# Nanobody variants against gamma carboxymuconolactone decarboxylase

The target is gamma carboxymuconolactone decarboxylase.

Target sequence: MNEQDLYERGLDVRRDVLGAEYVDSGLAEADDFMMTFQRAVTELAWGYAWSRPGLDRTTRAILTLGILAGLGRHQELGIYTKGAIRNGVTIDEIKEILVHVTAYCGTPAGRQAFLAAHGSLKEAGALP

Starting nanobody, numbered sequentially as shown: EVQLVESGGGLVQAGGSLRLSCVASGITIDDSQLAWYRQPPGNERDWVATIFKDNILYADSVKGRFTVSRDNAKNTLYLQMNSLEPEDTATYYCWDSYNKIWGQGTLVTVSS

Structure prediction before any mutation:
């Protein structure tokens, strides 16, 4: 904490997990109002939560996909699906996560989560 | 039992090329999601590329310079690294995403 570099550590982790181009583009687009959010998420999610040693990055990626899918955050789910591939999650694991979401959150929520992840994987070239 | 063994690392000057090999046993590489990662000295492992059955994804930092391929007859995954730069210095690891198995790594050192 006293390193003042919670933001800098968070930015390194965020870029590593989600890809530097995506992260840098979002930061470049942010005005002063949105930078409050960008600093908060970079510090709280990435500098603190993702940087903790208790779960590895692959496990955190799986957990985050489930949370986003369950909350219906489909744009973010697409982004984090690509991030999950970068962090060693398989296509089969993504399907298992979304089956679990379908079981616990209902078939309409599961359907939309599947469609968002499917679209992201096709765009990335991970599916035929 | 599943094993991945990397080889082909070494010392190379900037601008040079190397080809790394990852020989797999206990799996069929054609049916797996395999990846290359690298760990620069003193840093976390960085993703380099993931190969699916028909497609390959590359990290932005290596696109156009690195190429992944496989030889199913030899059950071997390759990483062809061209136009090497000092920041490519790292231990390179092969990863099998389905079995969660790392290879032992092969060191690549790029001198300026």
């Amino acid at each position: 904490m006293n390193e003042q570099d919670l933001y800098e550590r968070g930015l390194d982790v965020r870029r590593d997990v989600l890809g530097a181009e995506y992260v840098d583009s979002g930061l470049a687009e942010a005005d002063d109002f949105m930078m409050t959010f960008q600093r908060a998420v970079t510090e709280l999610a990435w500098g603190y939560a993702w940087s903790r040693p208790g779960l590895d990055r692959t496990t955190r990626a799986i957990l985050t996909l489930g949370i986003l899918a369950g909350l219906g955050r489909h744009q973010e789910l697409g982004i984090y699906t690509k991030g999950a591939i970068r962090n060693g999650v398989t296509i089969d694991e993504i399907k298992e996560i979304l089956v679990h979401v379908t079981a616990y959150c209902g078939t309409p929520a599961g359907r939309q989560a599947f469609l968002a992840a499917h679209g992201s994987l096709k765009e990335a070239g991970a599916l035929p | 039992e599943v094993q991945l063994v990397e080889s082909g690392g070494g010392l190379v000057q900037a601008g040079g090329s190397l080809r790394l090999s990852c020989v797999a046993s206990g799996i069929t590489i054609d049916d797996s999601q395999l990846a290359w990662y690298r760990q620069p000295p003193g840093n976390e492992r960085d993703w380099v590329a993931t190969i699916f059955k028909d497609n390959i994804l590359y990290a932005d930092s290596v696109k156009g310079r690195f190429t992944v391929s496989r030889d199913n007859a030899k059950n071997t995954l390759y990483l062809q690294m061209n136009s090497l730069e000092p920041e490519d210095t790292a231990t390179y690891y092969c990863w099998d995403s389905y079995n969660k198995i790392w290879g032992q790594g092969t060191l690549v050192t790029v001198s300026s």

The interfaces are computer models, and every effect on binding is a prediction from scoring those models, not a measurement.

## S97N + Y98R + K100P

The starting design is the first template. All three substitutions fall in CDR3. Ser97 has only slight contact with the target's Gly88 and Thr90, Tyr98 packs against Thr90, and Lys100 hydrogen-bonds to the backbone of Gly88 and forms a salt bridge with Glu93. The variant is predicted to destabilize the complex, and the template stays. The model finds no placement it trusts for the new residues. Proline cannot replace lysine's positive charge beside Glu93, which may be part of the problem.

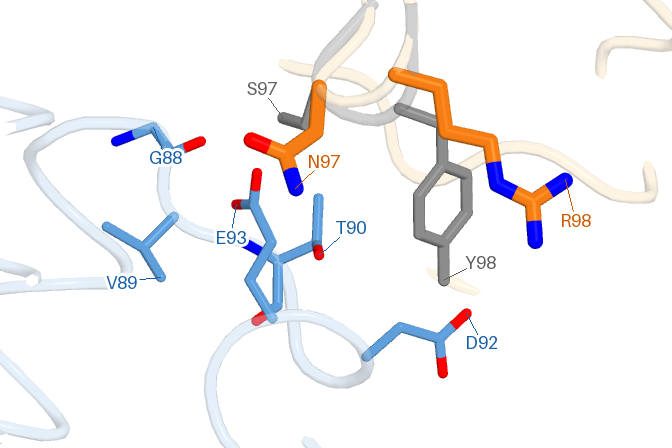
S97N and Y98R near target residues Gly88, Val89, Thr90, Asp92 and Glu93, with the variant laid onto the earlier pose; the old side chains are gray, the new ones orange and the target's residues blue. Here and below, any dashes link polar atoms that lie close in one sampled model; the text counts only contacts that most of the models share.

## T50L + F52Y + K100N

Two CDR2 residues change along with Lys100. Thr50 makes only light contact with the target's Ile85, while Phe52 packs against Ile85, Ile91 and Ala126. Lys100 again supplies the Glu93 salt bridge and the hydrogen bond to Gly88's backbone. Predicted affinity decreases, so the template is kept. No reliable interface is modelled. Asparagine is neutral, so the loss of charge opposite Glu93 is a plausible contributor; the role of the other two substitutions cannot be separated.

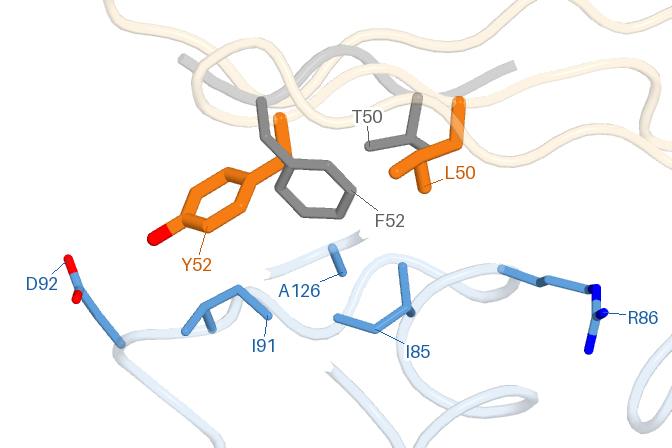
F52Y and T50L near target residues Ile85, Arg86, Ile91, Asp92 and Ala126.

## T50Y + F52I + S97Y

Here Thr50, beside the target's Ile85, becomes a large aromatic. Phe52, packed on Ile85, Ile91 and Ala126, becomes a smaller aliphatic residue, and Ser97, at the edge of Gly88 and Thr90, also becomes tyrosine. The complex is predicted to be less stable, and the template does not change. The new side chains have no dependable modelled position. Two much bulkier residues at lightly touching positions may be hard to accommodate.

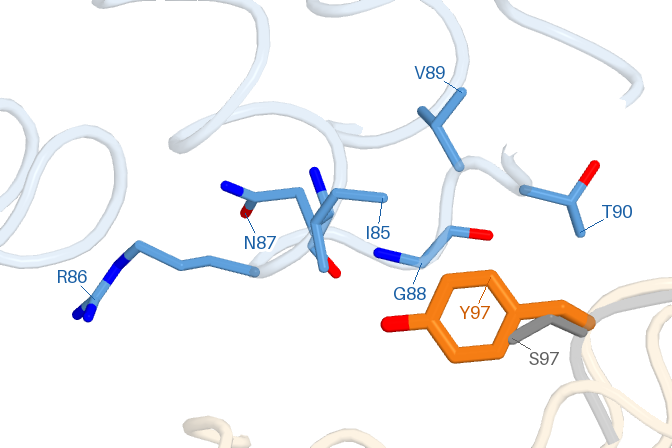
S97Y near target residues Ile85, Arg86, Asn87, Gly88, Val89 and Thr90, with the variant laid onto the earlier pose.

## L57V + S97Y + Y98K

Leu57, in CDR2, packs against the target's Ala124. In CDR3, Ser97 lightly meets Gly88 and Thr90, and Tyr98 packs on Thr90. This variant, too, is predicted to destabilize the complex, leaving the template in place. Its modelled contacts are too uncertain to read. Replacing Tyr98 removes the aromatic ring that covers Thr90, a likely cost, though the trial cannot say how L57V behaves by itself.

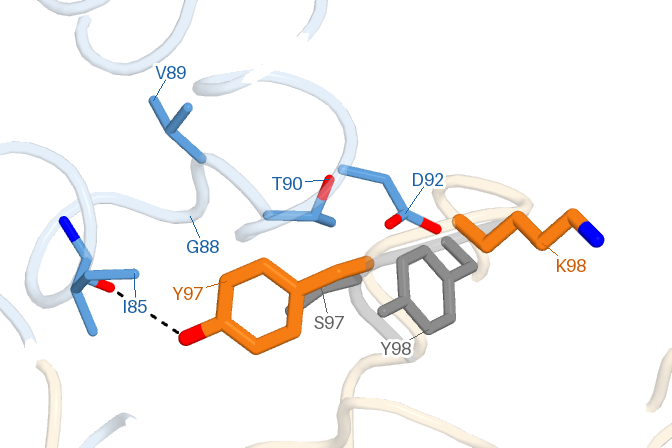
S97Y and Y98K near target residues Ile85, Gly88, Val89, Thr90 and Asp92.

## Q33N + N55H

Gln33, in CDR1, hydrogen-bonds to the backbone of the target's Val89 and Ile91 and packs on Thr90. Asn55, in CDR2, hydrogen-bonds to Gly125's backbone and packs against that glycine. With both changed, predicted affinity decreases; the template stands. The model offers no trustworthy arrangement. Asparagine keeps glutamine's amide but is shorter, so it may fail to reach the same backbone partners.

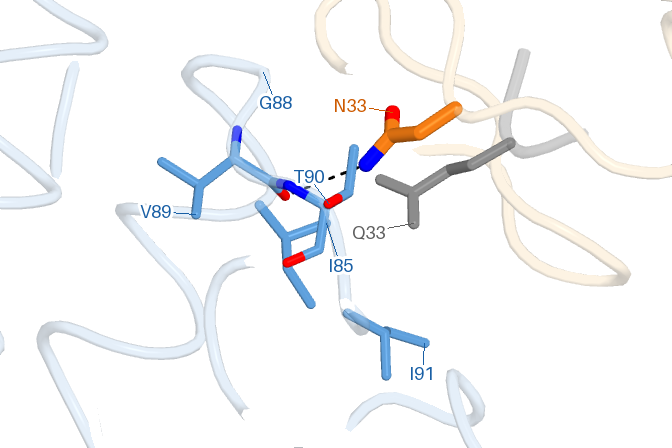
Q33N near target residues Ile85, Gly88, Val89, Thr90 and Ile91.

## F52S + Y98R

This pair replaces two aromatics: Phe52, which packs on the target's Ile85, Ile91 and Ala126, and Tyr98, which packs on Thr90. The variant is predicted to destabilize the complex, and the template is retained. Neither new residue is placed with confidence. Serine is small and polar, a poor substitute for phenylalanine against a hydrophobic patch, which probably matters here.

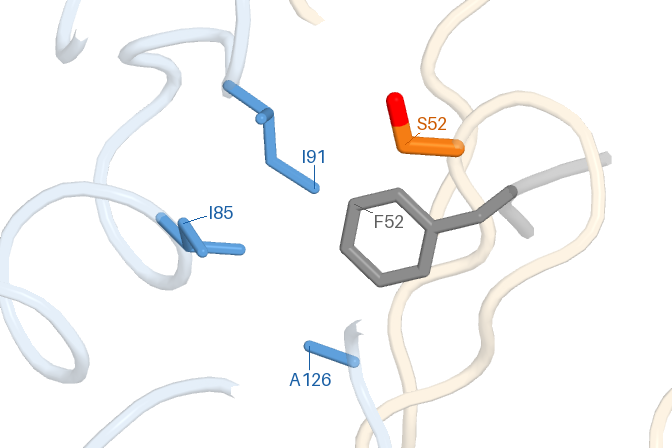
F52S near target residues Ile85, Ile91 and Ala126.

## Q33W + Y98S

Gln33, with its hydrogen bonds to the backbone of the target's Val89 and Ile91, becomes a large aromatic. Tyr98, packed on Thr90, becomes a small polar residue. The predicted effect is again a loss of affinity, so nothing is carried forward. The modelled interface is not dependable. Tryptophan lacks glutamine's amide, and serine lacks tyrosine's ring; either loss could contribute.

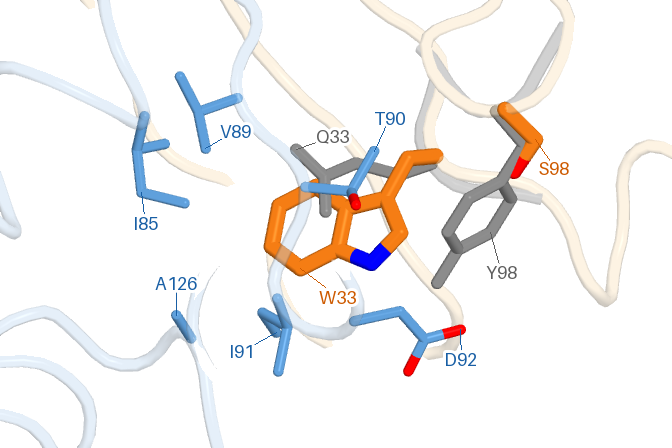
Q33W and Y98S near target residues Val89, Thr90, Ile91, Asp92, Ile85 and Ala126, with the variant laid onto the earlier pose.

## Q33F + T50I

Gln33 holds the backbone of the target's Val89 and Ile91 and packs on Thr90; Thr50 sits lightly against Ile85. Both become hydrophobic. Together they are predicted to destabilize the complex, and the template remains. No firm contacts emerge. Phenylalanine cannot form glutamine's side-chain hydrogen bonds, the likeliest weakness.

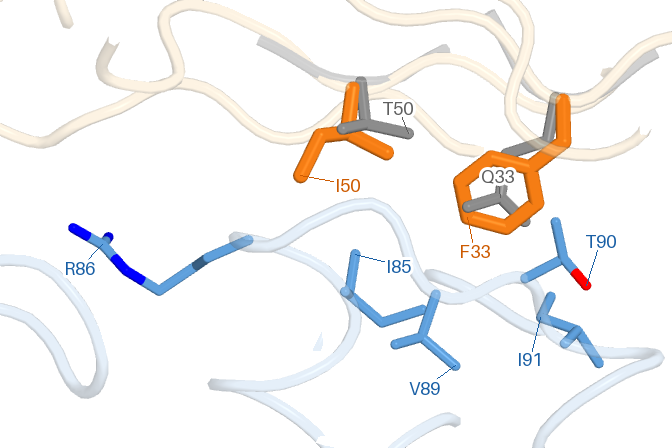
Q33F and T50I near target residues Ile85, Arg86, Val89, Thr90 and Ile91, with the variant laid onto the earlier pose.

## Q33F + S97G

The same Gln33 substitution now comes with a change at Ser97, which has a slight contact with the target's Gly88 and Thr90. Predicted affinity decreases once more, and the template is unchanged. The pose is again unreliable. Losing Gln33's hydrogen bonds is consistent with the result, although the glycine may also contribute.

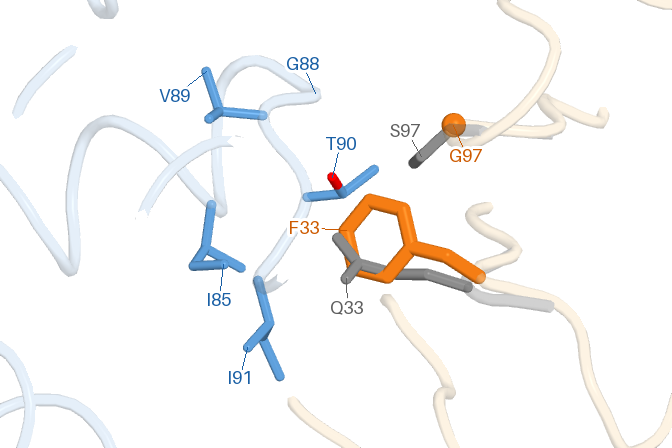
Q33F and S97G near target residues Ile85, Gly88, Val89, Thr90 and Ile91, with the variant laid onto the earlier pose.

## F52I + L57N + S97Q

Phe52 packs on the target's Ile85, Ile91 and Ala126, Leu57 packs on Ala124, and Ser97 grazes Gly88 and Thr90. The complex is predicted to be destabilized, so the template holds. The model gives no clear view of the new contacts. Polar asparagine is a weak match for Ala124, where leucine offered a hydrophobic surface.

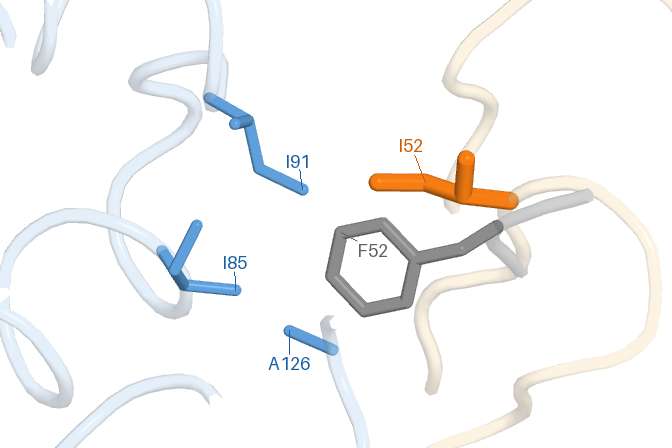
F52I near target residues Ile85, Ile91 and Ala126, with the variant laid onto the earlier pose.

## L57V + S97A

Leu57 packs on the target's Ala124, and Ser97 has its slight contact with Gly88 and Thr90. Both substitutions give smaller side chains. The variant is predicted to stabilize the complex by a large margin, and both substitutions are carried forward into a new template.

Val57 now packs on Ala126 as well as Ala124, while Ala97 touches the target as lightly as serine did. Nearby, Thr50 packs on Ile85 and Asn55 on Ala126. Phe52 gives up Ile85 and Ala126 but keeps Ile91, and Tyr37 loses its hydrogen bond to Gly88's backbone. Glu44 also comes near Asp16, an unfavorable pairing of like charges. The compact hydrophobic valine probably suits the two alanines, but the credit belongs to the pair.

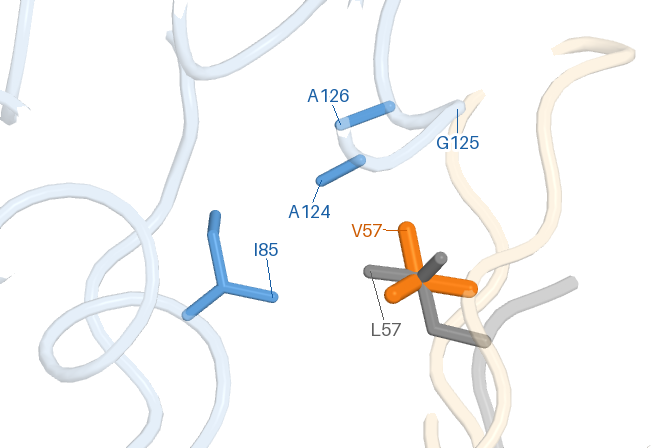
L57V near target residues Ile85, Ala124, Gly125 and Ala126.

## F52A + A97V + Y98W

In the new template, Phe52 packs on the target's Ile91, Ala97 lightly touches Gly88 and Thr90, and Tyr98 packs on Thr90 while hydrogen-bonding to Asp92. Changing all three brings a large predicted loss of affinity, and the template stays. No credible pose is available. Alanine is much smaller than phenylalanine, so lost cover over Ile91 is one likely cause.

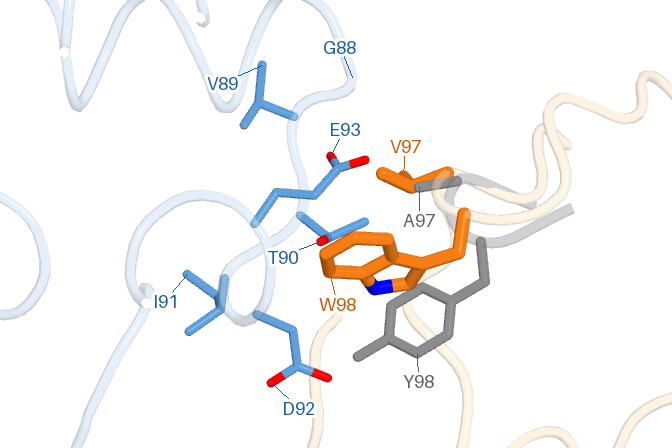
Y98W and A97V near target residues Gly88, Val89, Thr90, Ile91, Asp92 and Glu93, with the variant laid onto the earlier pose.

## T50A + V57F

Thr50 packs on the target's Ile85, and Val57 packs on Ala124 and Ala126. One side chain shrinks and the other grows. The variant is predicted to destabilize the complex strongly; the template is kept. The new contacts cannot be resolved. Phenylalanine may be too large for the place valine occupies beside the alanines.

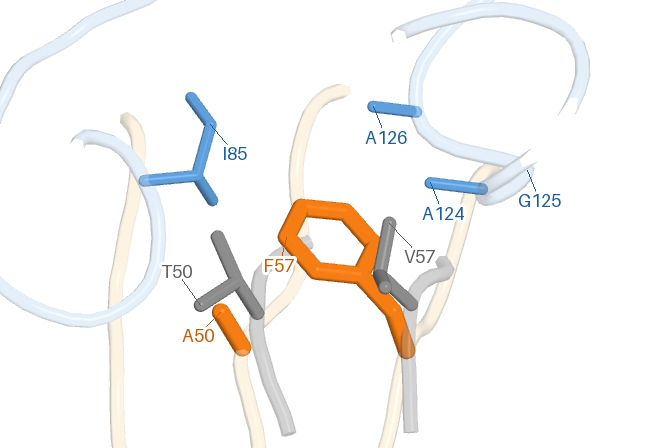
V57F and T50A near target residues Ile85, Ala124, Gly125 and Ala126.

## T50I + V57N

The same two positions change again: Thr50, against the target's Ile85, gains a larger hydrophobic side chain, and Val57, against Ala124 and Ala126, becomes polar. Predicted affinity falls sharply, and the template does not move. The modelled placement is not reliable. Asparagine probably gives up the hydrophobic match with the alanines.

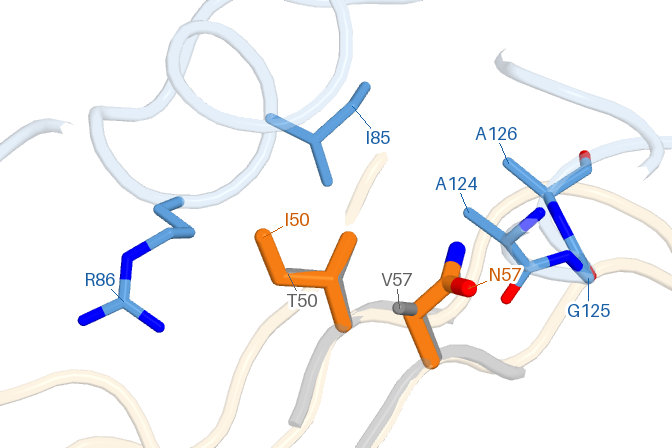
V57N and T50I near target residues Ile85, Arg86, Ala124, Gly125 and Ala126, with the variant laid onto the earlier pose.

## I56T + Y98P + K100Q

Ile56, in CDR2, lightly touches the target's Ala124 and Gly125. Tyr98 packs on Thr90 and hydrogen-bonds to Asp92, while Lys100 lies near Thr58 and Glu93. A large destabilization is predicted, so the template remains.

This time the contacts can be read. Thr56 touches only Gly125, Pro98 still packs on Thr90 but loses Asp92, and Gln100 retains only a slight contact with Thr58. Proline has no hydroxyl to replace tyrosine's, so the missing Asp92 bond is a reasonable partial explanation.

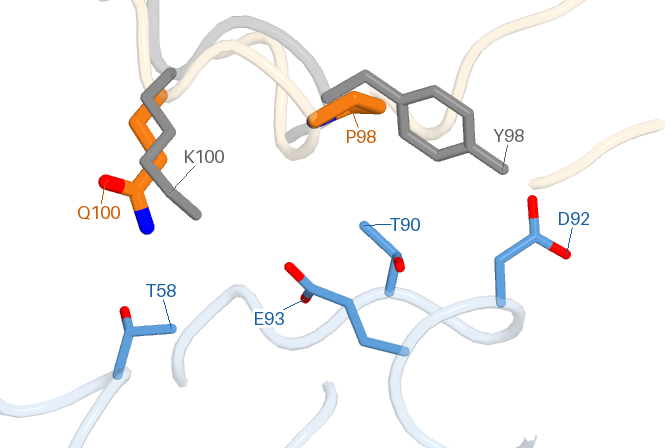
Y98P and K100Q near target residues Thr58, Thr90, Asp92 and Glu93.

## Q33N + T50I + N55D

Gln33 bonds to the backbone of the target's Val89 and Ile91, Thr50 packs on Ile85, and Asn55 packs on Ala126 and Leu127. The combination is predicted to destabilize the complex, and the template holds.

The binder adopts a different pose. Asn33 now hydrogen-bonds to Glu123's backbone, Ile50 packs on Ala126, and Asp55 forms a salt bridge with Arg86. That new charge pairing apparently does not make up for the contacts left behind.

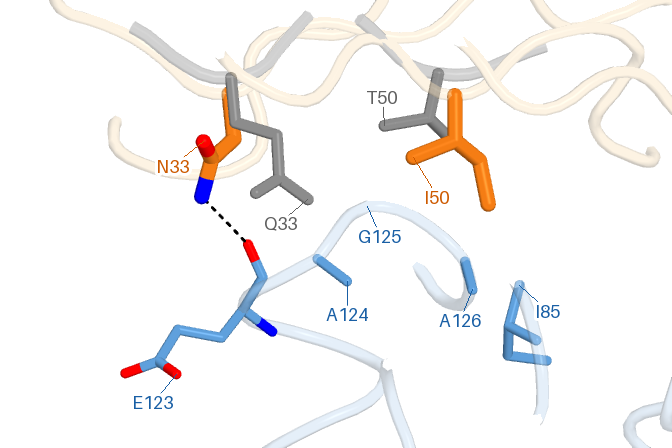
Q33N and T50I near target residues Ile85, Glu123, Ala124, Gly125 and Ala126, with the old binder laid onto the new pose.

## D30R + L34M + F52Y

Asp30 and Leu34, both in CDR1, have no steady contact with the target. Phe52 packs on Ile91. The variant is predicted to stabilize the complex, and all three substitutions join the template.

Arg30 and Met34 still make no steady contact. Tyr52 keeps Ile91 and adds packing on Leu127, so an aromatic ring continues to cover this hydrophobic surface. That may help, but the contacts do not show what the CDR1 substitutions contribute.

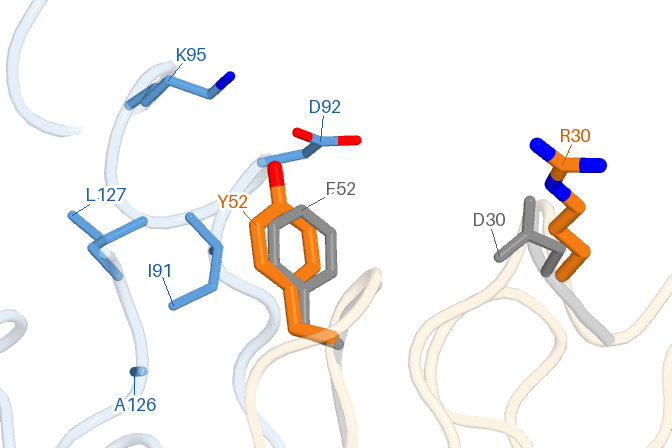
F52Y and D30R near target residues Ile91, Asp92, Lys95, Ala126 and Leu127.

## Y52M + N55V

Tyr52 packs on the target's Ile91 and Leu127; Asn55 packs on Ala126 and Leu127. Both become aliphatic or thioether side chains without polar groups for hydrogen bonding. Predicted affinity drops by a large amount, and the template is retained.

Met52 reaches Ile85, Ile91 and Ala126, and Val55 packs on Gly125 and Ala126. Asp54 gains packing on Pro128, and Lys100 a hydrogen bond to Gly88's backbone, while Val57 loses Ala124. With so many contacts kept or gained, the list does not explain the size of the drop.

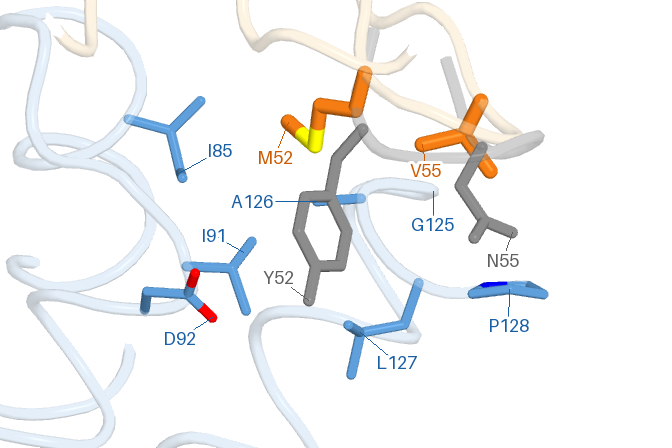
Y52M and N55V near target residues Ile85, Ile91, Asp92, Gly125, Ala126, Leu127 and Pro128.

## N55Y + I56M

Asn55 packs on the target's Ala126 and Leu127, and Ile56 lightly touches Gly125. The pair is predicted to destabilize the complex strongly, so the template stands.

Tyr55 packs on Ile91, Ala126 and Leu127, and Met56 forms a backbone-to-backbone hydrogen bond with Ala126. Tyr52 gains a hydrogen bond to Asp92 but no longer packs on Leu127, and Lys100 loses its salt bridge with Glu93. Loss of that charge pairing may outweigh the local gains.

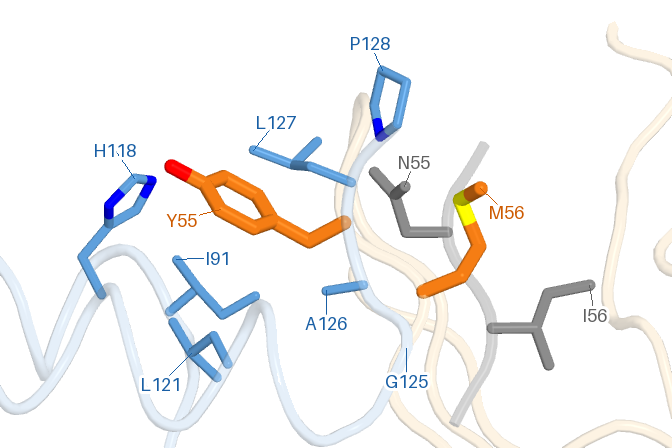
N55Y and I56M near target residues Ile91, His118, Leu121, Gly125, Ala126, Leu127 and Pro128.

## The best predicted design

The best design combines L57V + S97A with D30R + L34M + F52Y, and is predicted to bind far better than the starting nanobody.

Best design: EVQLVESGGGLVQAGGSLRLSCVASGITIRDSQMAWYRQPPGNERDWVATIYKDNIVYADSVKGRFTVSRDNAKNTLYLQMNSLEPEDTATYYCWDAYNKIWGQGTLVTVSS

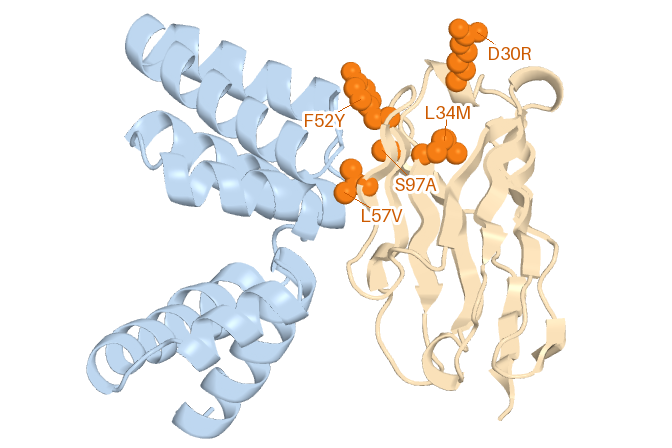
The whole complex, with the target in pale blue, the binder in pale orange and the side chains that differ from the start as orange spheres.

## What this target wants from a binder

The predictions favor a polar CDR1 anchor, a closely fitted CDR2 and a CDR3 that pairs an aromatic with a positive charge. At position 33, glutamine hydrogen-bonds to the backbone of the target's Val89 and Ile91; asparagine, phenylalanine and tryptophan all appear in weaker predicted variants, always with other changes.

In CDR2, position 52 favors an aromatic over Ile91. Tyrosine belongs to the best design, although it also appears in one losing combination, so its surroundings matter. Position 57 seems to want a compact hydrophobic residue against Ala124 and Ala126. Valine does well alongside S97A but not alongside S97Y + Y98K, while asparagine and phenylalanine fare poorly in their combinations. Thr50 and Asn55 are best left alone on present evidence: no replacement at either improves the prediction, though none was tested singly.

In CDR3, tyrosine at 98 packs on Thr90 and hydrogen-bonds to Asp92, and no substitute matches it. Lysine at 100 suits Glu93, and each neutral replacement accompanies a predicted loss. Position 97 favors small alanine, but size alone is not a rule, since glycine appears in a losing pair.

The main things to avoid are bulk beside Gly88, polar side chains against the alanines, and loss of positive charge near Glu93. Because every variant changes at least two residues, these remain preferences to test one substitution at a time.